Our target is a bacterial protein containing a YokE-like PH domain, and the binder is a nanobody. The site is a helix near the end of the target sequence, together with the loop that follows it and the nearby N-terminus.

Here is the target: MIPRSCKAYYYGGLPFKGTRRKGRLWVEGETLCFNVQEGKGGEKIDLRIPFSKMEKIFLTRDNYYGTDTTLFNLTFQDEDGESFTLRFAPVAIIPRRRIALQKRWFDYLASLISSGGNVSPLSTR

And here is the starting nanobody: EVQLVESGGGQVETGGSLRLSCQASGSISSLNAVAWFRQRPGKEREFVATILIQYGDITYGSSVKGRFTISRDNAKSTVYLQMNSLKPEDTAVYYCYALKDGRPSWGQGTQVTVSS

In silico complex, binder last:
Amino acid sequence: MIPRSCKAYYYGGLPFKGTRRKGRLWVEGETLCFNVQEGKGGEKIDLRIPFSKMEKIFLTRDNYYGTDTTLFNLTFQDEDGESFTLRFAPVAIIPRRRIALQKRWFDYLASLISSGGNVSPLSTR
Amino acid sequence: EVQLVESGGGQVETGGSLRLSCQASGSISSLNAVAWFRQRPGKEREFVATILIQYGDITYGSSVKGRFTISRDNAKSTVYLQMNSLKPEDTAVYYCYALKDGRPSWGQGTQVTVSS
């Protein structure tokens, strides 16, 4: 079974306005899907990334106003061969469930990337 | 570092079957994921099947779903790819892939050739 659909925040990396925009992350067939509704924070995001276009995934940890945030950085190619990096974070209500949810998503996505991209940027905190 | 050794490749007629094996150094239970990829002539390496060891989740590429089955034998530290109803377009070098603590490892590959 693939990871279940979950809420996720958009943190940037694409030509869309805003950061920390709440959306939804899921999988359809062999496509990773991420959607953020249009609102005061910016335009609609409706992103569909074929597994075959994913190049690299790595985690970073940023401090946002005193709160450590683990960000997923997924690099992929568009139809023209240009590379982009989606920055996002899967969300759970309970902190312990967030860690497990993020580990499951990371292991899943990392297992689909044929380029052997760097997948372990977080060493210690 | 995980070392991976593929075996079971060879030549087979269209409609035939093969079982690929991937033996891992150490225990499979310590891995995050094991996957099979393939590289067809003139093509980029592509995803075939993956199993998330810690969760049991299995995913197949659309071109092989229903024909290929990934499985494991923890006692033998081995992951299998059972390939049924083989077609000429399945001709490729098949690679075993393992993820441990965020680090990928690749096998050397095994050739599968499906003749008309």
């Amino acid at each position: 079974m693939i990871p279940r659909s979950c809420k996720a925040y958009y943190y940037g990396g694409l030509p869309f306005k805003g950061t920390r925009r709440k959306g939804r992350l899921w999988v359809e067939g062999e496509t990773l899907c991420f959607n953020v509704q249009e609102g005061k924070g910016g335009e609609k995001i409706d992103l569909r990334i074929p597994f075959s276009k994913m190049e690299k995934i790595f985690l970073t940890r940023d401090n946002y106003y005193g709160t450590d945030t683990t960000l997923f950085n997924l690099t992929f190619q568009d139809e023209d061969g240009e590379s982009f990096t989606l920055r996002f974070a899967p969300v759970a209500i309970i902190p312990r469930r967030r860690i497990a949810l993020q580990k499951r998503w990371f292991d899943y996505l990392a297992s689909l990337i044929s380029s052997g991209g760097n997948v372990s940027p977080l060493s210690t905190r | 570092e995980v070392q991976l050794v593929e075996s079971g490749g060879g030549q087979v007629e269209t409609g035939g079957s093969l079982r690929l094996s991937c033996q891992a150094s150490g225990s499979i239970s310590s891995l995050n994921a094991v996957a099979w990829f393939r590289q067809r002539p003139g093509k980029e390496r592509e995803f075939v099947a993956t199993i998330l060891i810690q969760y049991g989740d299995i995913t197949y590429g659309s071109s092989v779903k229903g024909r290929f089955t990934i499985s494991r034998d923890n006692a033998k530290s081995t992951v299998y790819l059972q390939m049924n109803s083989l077609k000429p377009e399945d001709t490729a070098v098949y690679y075993c892939y393992a993820l441990k603590d965020g680090r990928p490892s690749w096998g050397q590959g095994t050739q599968v050739t499906v003749s008309s």

Every structure and binding effect I describe is computed, not observed. Residues are numbered sequentially along each chain, without an antibody numbering scheme.

At the start, the nanobody's binding loops meet the target helix: N32 of CDR1 hydrogen-bonds to target D107, CDR2 covers target R104, Y108 and S111, and CDR3 reaches target A110. Framework residues F37, F47 and W106 lie against the target's L112 to S114. Each trial alters the best design so far, which I call the reference, and is compared with it.

We begin with P104F in CDR3, where the proline rests against target G116. Predicted binding strength for this variant is far lower than for the reference. No reliable bound arrangement emerges, so I can only infer a reason: the compact, rigid proline may shape CDR3 to fit the target loop in a way a larger side chain cannot.

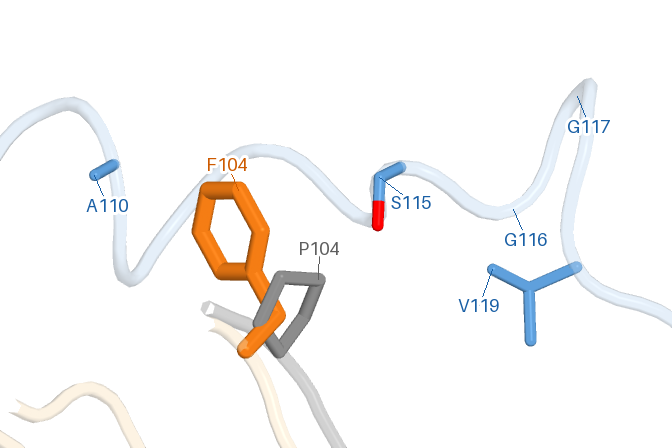
P104F near target S115, G116 and G117, with the old side chain gray, the new one orange and target residues blue. The close-ups each come from a single predicted structure, whose polar contacts are dashed; only those that persist from model to model count as bonds in the text.

Next comes I58V+P104L. In CDR2, I58 only grazes target M1, while P104 again sits against target G116. In this variant, predicted recognition of the target is much poorer than in the reference. The nanobody cannot be placed with confidence. Losing the proline is a plausible cause, but this trial cannot separate the two changes.

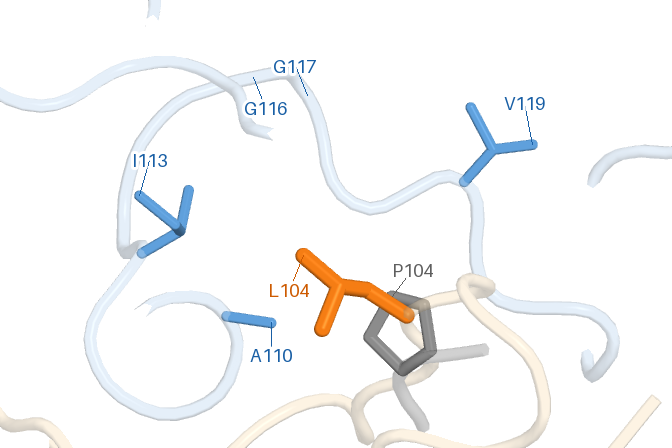
The P104L change, beside target I113, G116, G117 and V119.

Now take I58Y+T59M, neighbors in CDR2. I58 brushes target M1, and T59 lightly touches target I2 and Y108. Following these changes, the modelled complex is far less stable. Its geometry is uncertain, and such faint original contacts explain little. Perhaps the larger side chains crowd the interface or disturb CDR2.

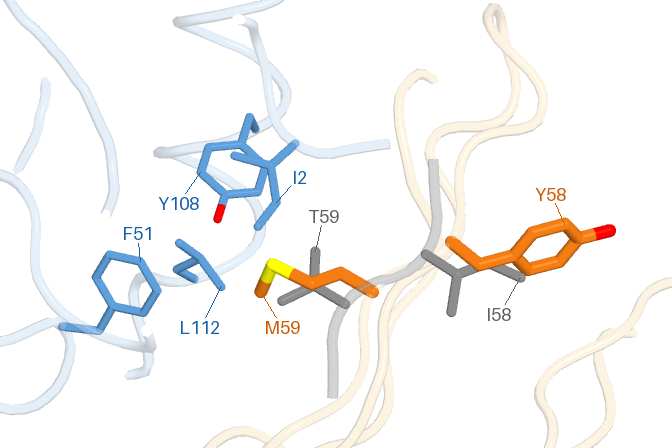
I58Y+T59M, with target I2, F51, Y108 and L112.

Also in CDR2, L52 lies against target D107 and Y108. With L52K, predicted binding deteriorates sharply versus the reference, and no dependable pose is found. You might expect a lysine to welcome a nearby aspartate, but this position probably needs nonpolar packing against the helix, and partly burying a charge is costly.

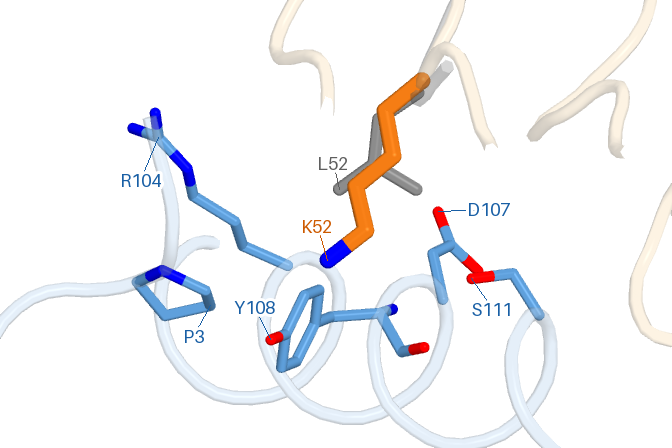
L52K overlaid on the reference pose, near target D107, Y108 and S111.

The next change, Y55G, removes a CDR2 ring that leans on target R104. The predicted outcome for binding is a large decline, with no well-defined complex. Glycine offers no side chain to cover the arginine and also loosens the backbone, and either could matter.

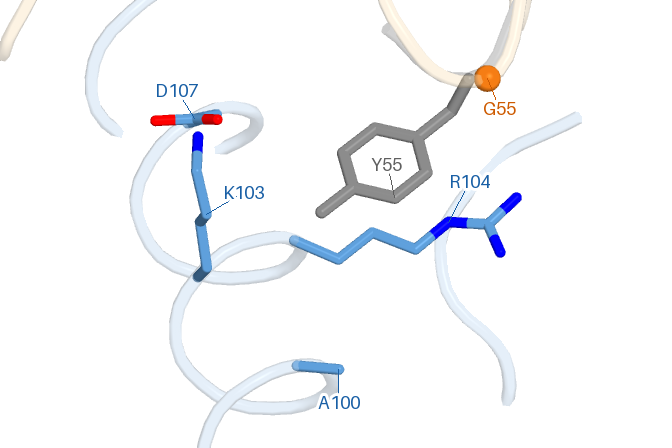
Y55G overlaid on the reference pose, near target K103 and R104.

Consider L52V+T59W. The leucine contacts target D107 and Y108, and the threonine skims target I2 and Y108. Computed binding strength for this variant seems far lower than for the reference. The pose is unresolved. Valine may fall short of the helix, or tryptophan may be too bulky. Our reference is still the starting nanobody.

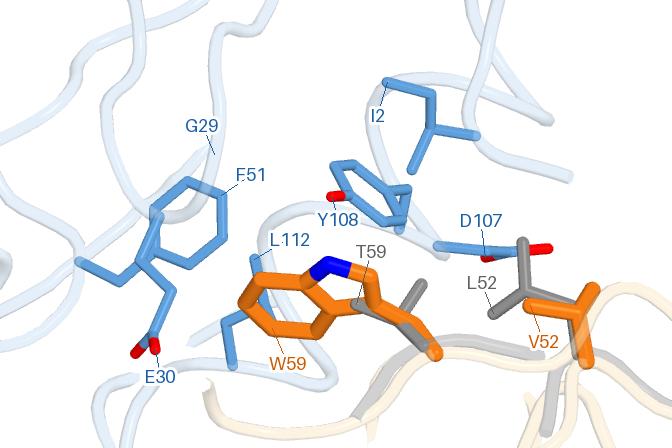
L52V+T59W overlaid on the reference pose, with target I2, D107, Y108 and L112.

We move to CDR3 for Y97M. The tyrosine hydrogen-bonds to the backbone of target A110 and presses against target S111. In this variant, predicted recognition of the target is greatly improved over the reference. Methionine keeps the contact with S111 and gives up the hydrogen bond, while binder D57 gains a contact with target I2. A slimmer, flexible side chain may let the nanobody settle more comfortably on the helix, which would outweigh the lost bond. We carry Y97M forward.

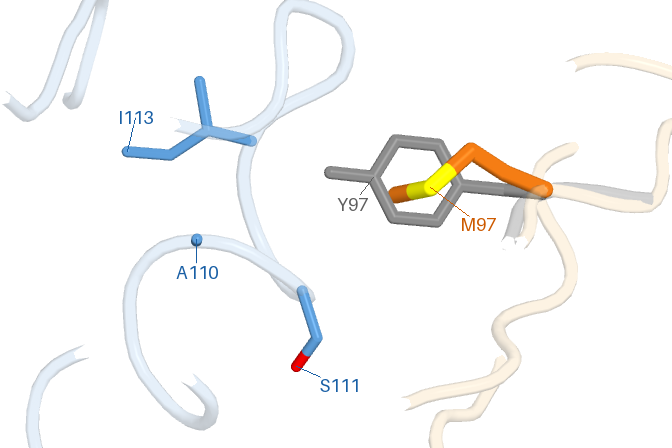
Y97M, beside target A110, S111 and I113.

On that background comes D57E in CDR2. The aspartate forms a salt bridge with target R104, hydrogen-bonds to the backbone of target M1, and touches both M1 and I2. Following D57E, the complex is predicted to be much less stable, and its arrangement becomes uncertain. The charge is unchanged, so the likely issue is reach: an extra methylene could move the carboxylate out of register with its partners.

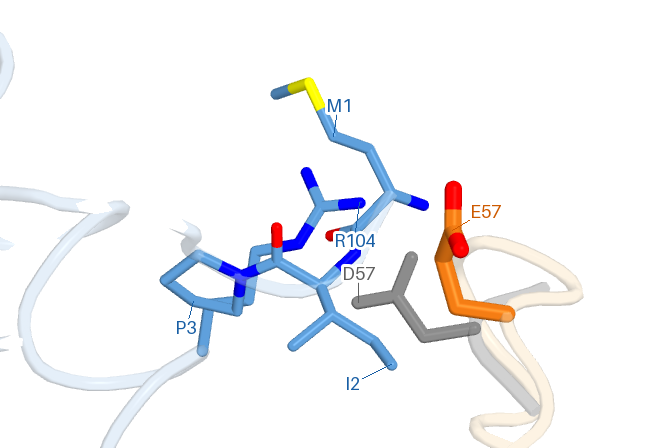
D57E overlaid on the reference pose, with target M1, I2 and R104.

In CDR3, R103 makes only glancing contact with target G117. With R103S, predicted binding holds about steady versus the reference. The serine finds no lasting partner on the target, which suggests that this side chain contributes little to the interface. The reference keeps its arginine.

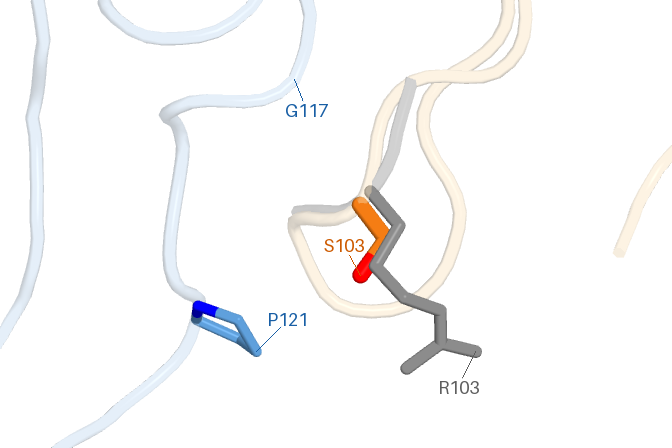
R103S, near target G117 and P121.

Now the change is T50L, at a CDR2 threonine that hydrogen-bonds to target S111. The expected outcome for binding is a steep decline. Leucine does fit against target Y108 and S111, but its side chain cannot form the hydrogen bond. My reading is that the added packing does not compensate for covering the serine's hydroxyl while taking away its partner.

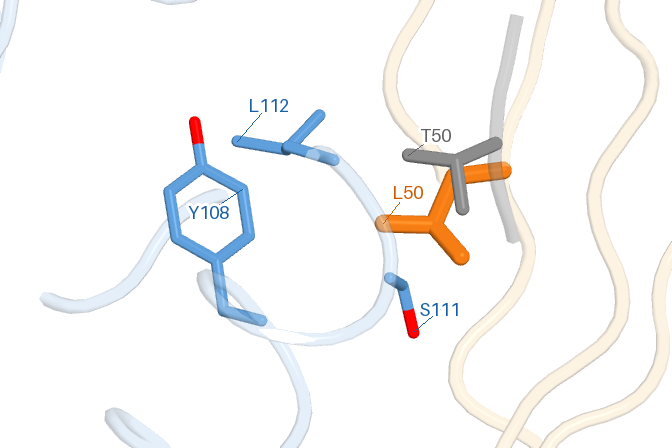
T50L, facing target Y108, S111 and L112.

Next is P104L by itself. In the current reference, this CDR3 proline nestles against target S115 and G116. Predicted binding strength for the variant is far lower than for the reference. Leucine touches target G116 and V119 but loses S115. So this change is harmful even without I58V, and, as with phenylalanine, the missing ingredient may be proline's shape and backbone constraint.

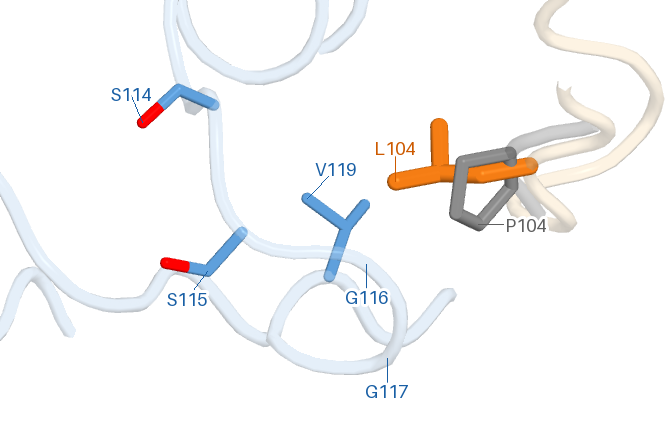
P104L, alongside target S115, G116 and V119.

Then we have T50H+G102T. T50 hydrogen-bonds to target S111, and G102 in CDR3 makes a backbone-to-backbone hydrogen bond with target G117. In this variant, modelled recognition of the target is improved over the reference. The pose shifts. Histidine retains a hydrogen bond to target S111 while packing against Y108, S111 and L112, and T102 trades the backbone bond for contact with target F106. Histidine plausibly supplies both packing and the polar partner that leucine lacked, but neither change is tested alone, so the credit goes to the pair. Both join the reference.

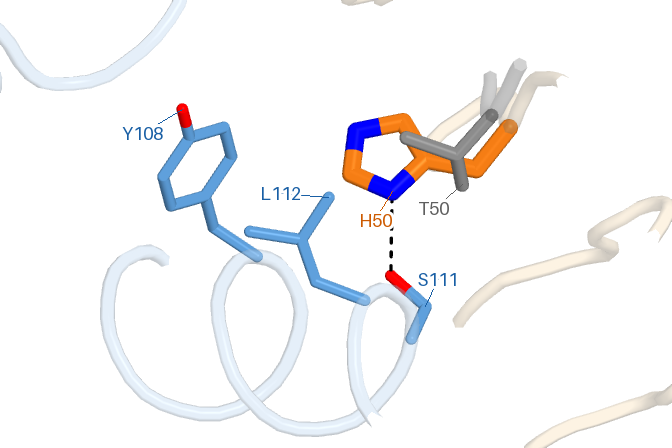
The T50H change, facing target Y108, S111 and L112.

Back in CDR2, Y55F takes the hydroxyl off the ring that rests on target R104. Following this change, the predicted complex is more stable. Phenylalanine contacts both target K103 and R104, although binder D57 loses its contact with target I2, and binder S62 loses a hydrogen bond to target E30. A plain aromatic ring may better suit the hydrocarbon stems of lysine and arginine, which would also fit the result with glycine. Y55F is carried forward.

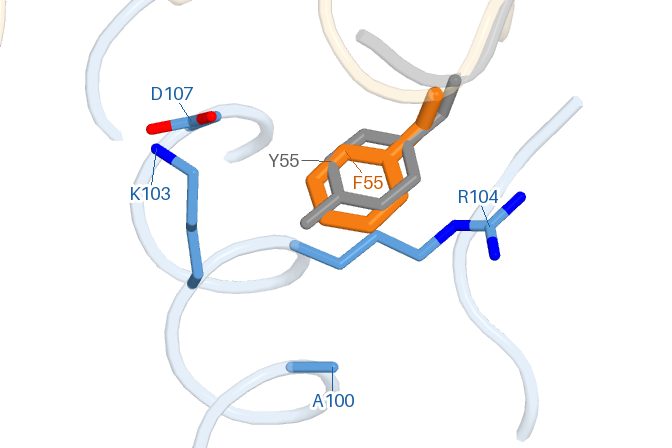
Y55F, with target A100, K103, R104 and D107.

Now look at H50N+F55Q. H50 bonds to target S111 and lies against Y108 and L112, while F55 covers target K103 and R104. With this pair, predicted binding deteriorates greatly versus the reference, and no trustworthy pose remains. Both rings give way to polar amides, so lost packing is a reasonable guess, though we cannot say which position matters more.

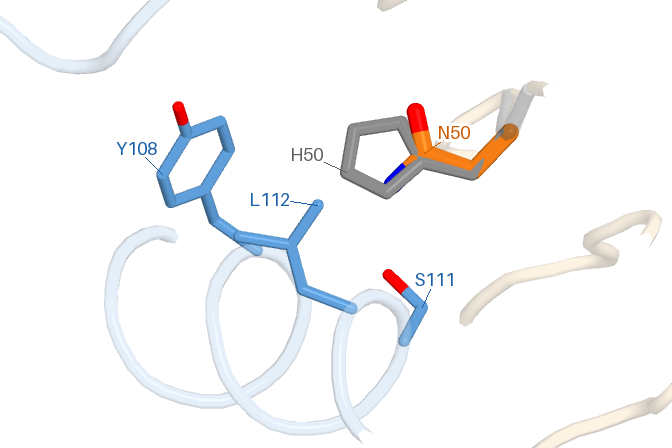
The H50N change overlaid on the reference pose, near target Y108, S111 and L112.

The change L99D replaces a CDR3 leucine that sits against target D107 and A110. The computed outcome for binding is a large decline, without a convincing bound structure. Aspartate probably sacrifices nonpolar contact while bringing a negative charge close to the target's own D107.

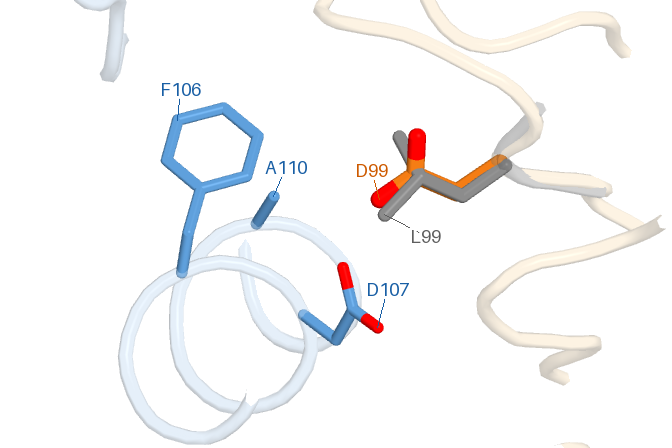
L99D overlaid on the reference pose, beside target F106, D107 and A110.

Over in CDR1 we have N32T. The asparagine touches target D107 and hydrogen-bonds to it. Predicted binding strength for this variant is much lower than for the reference, and the nanobody's placement is unclear. Threonine can also donate a hydrogen bond, but it is shorter and branched, so it may not reach the aspartate at a useful angle.

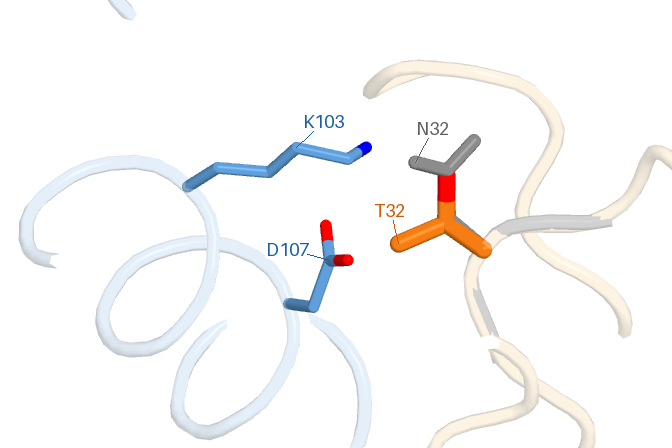
N32T overlaid on the reference pose, near target K103 and D107.

With L99W we return to the leucine that contacts target D107 and A110. In this variant, predicted recognition of the target is far poorer than in the reference. There is no reliable pose to inspect. Taken with the aspartate result, this suggests a snug nonpolar space that accommodates leucine but has no room for tryptophan.

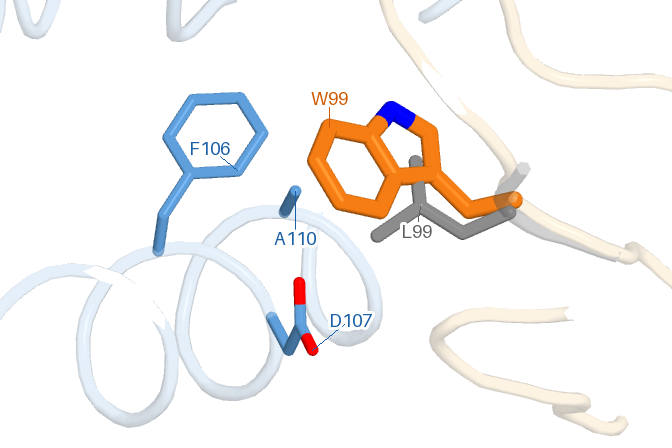
L99W overlaid on the reference pose, beside target F106, D107 and A110.

The best design overall is therefore T50H+Y55F+Y97M+G102T. It is predicted to bind far better than the starting nanobody, and its interface is modelled with confidence.

Here is its sequence: EVQLVESGGGQVETGGSLRLSCQASGSISSLNAVAWFRQRPGKEREFVAHILIQFGDITYGSSVKGRFTISRDNAKSTVYLQMNSLKPEDTAVYYCMALKDTRPSWGQGTQVTVSS

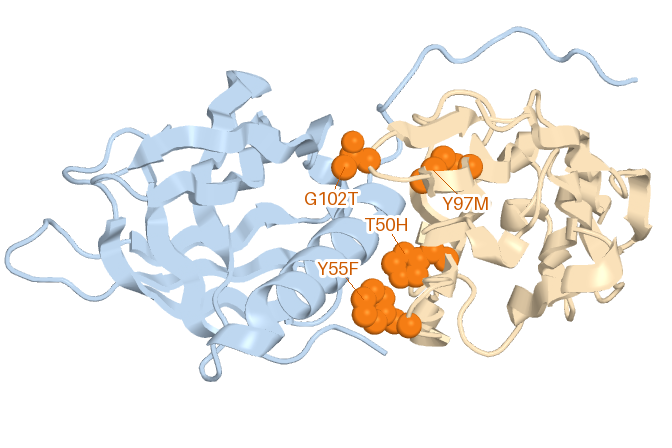
The whole final complex, with the target pale blue, the binder pale orange and side chains that differ from the start as orange spheres.

So what does this target want from a binder? The predictions favor a close fit along its helix. That means methionine over tyrosine at binder position 97, against target S111, and phenylalanine at 55, across target K103 and R104. They favor histidine at 50, which both packs and hydrogen-bonds to target S111, in combination with threonine at 102, against target F106. They also favor keeping the binder's leucines at 52 and 99, its proline at 104, and its polar anchors, N32 for target D107 and D57 for target R104. Framework residues F37, R45, F47 and W106 cover target L112 to S114, though no trial tests them.

The predictions argue against putting a charge in place of those leucines, adding bulk at binder position 99 or 104, using a purely nonpolar side chain at 50, or removing the ring at 55. At the polar anchors, they favor keeping the side chain's length and shape as well as its chemistry, since even a conservative change there carries a large predicted cost.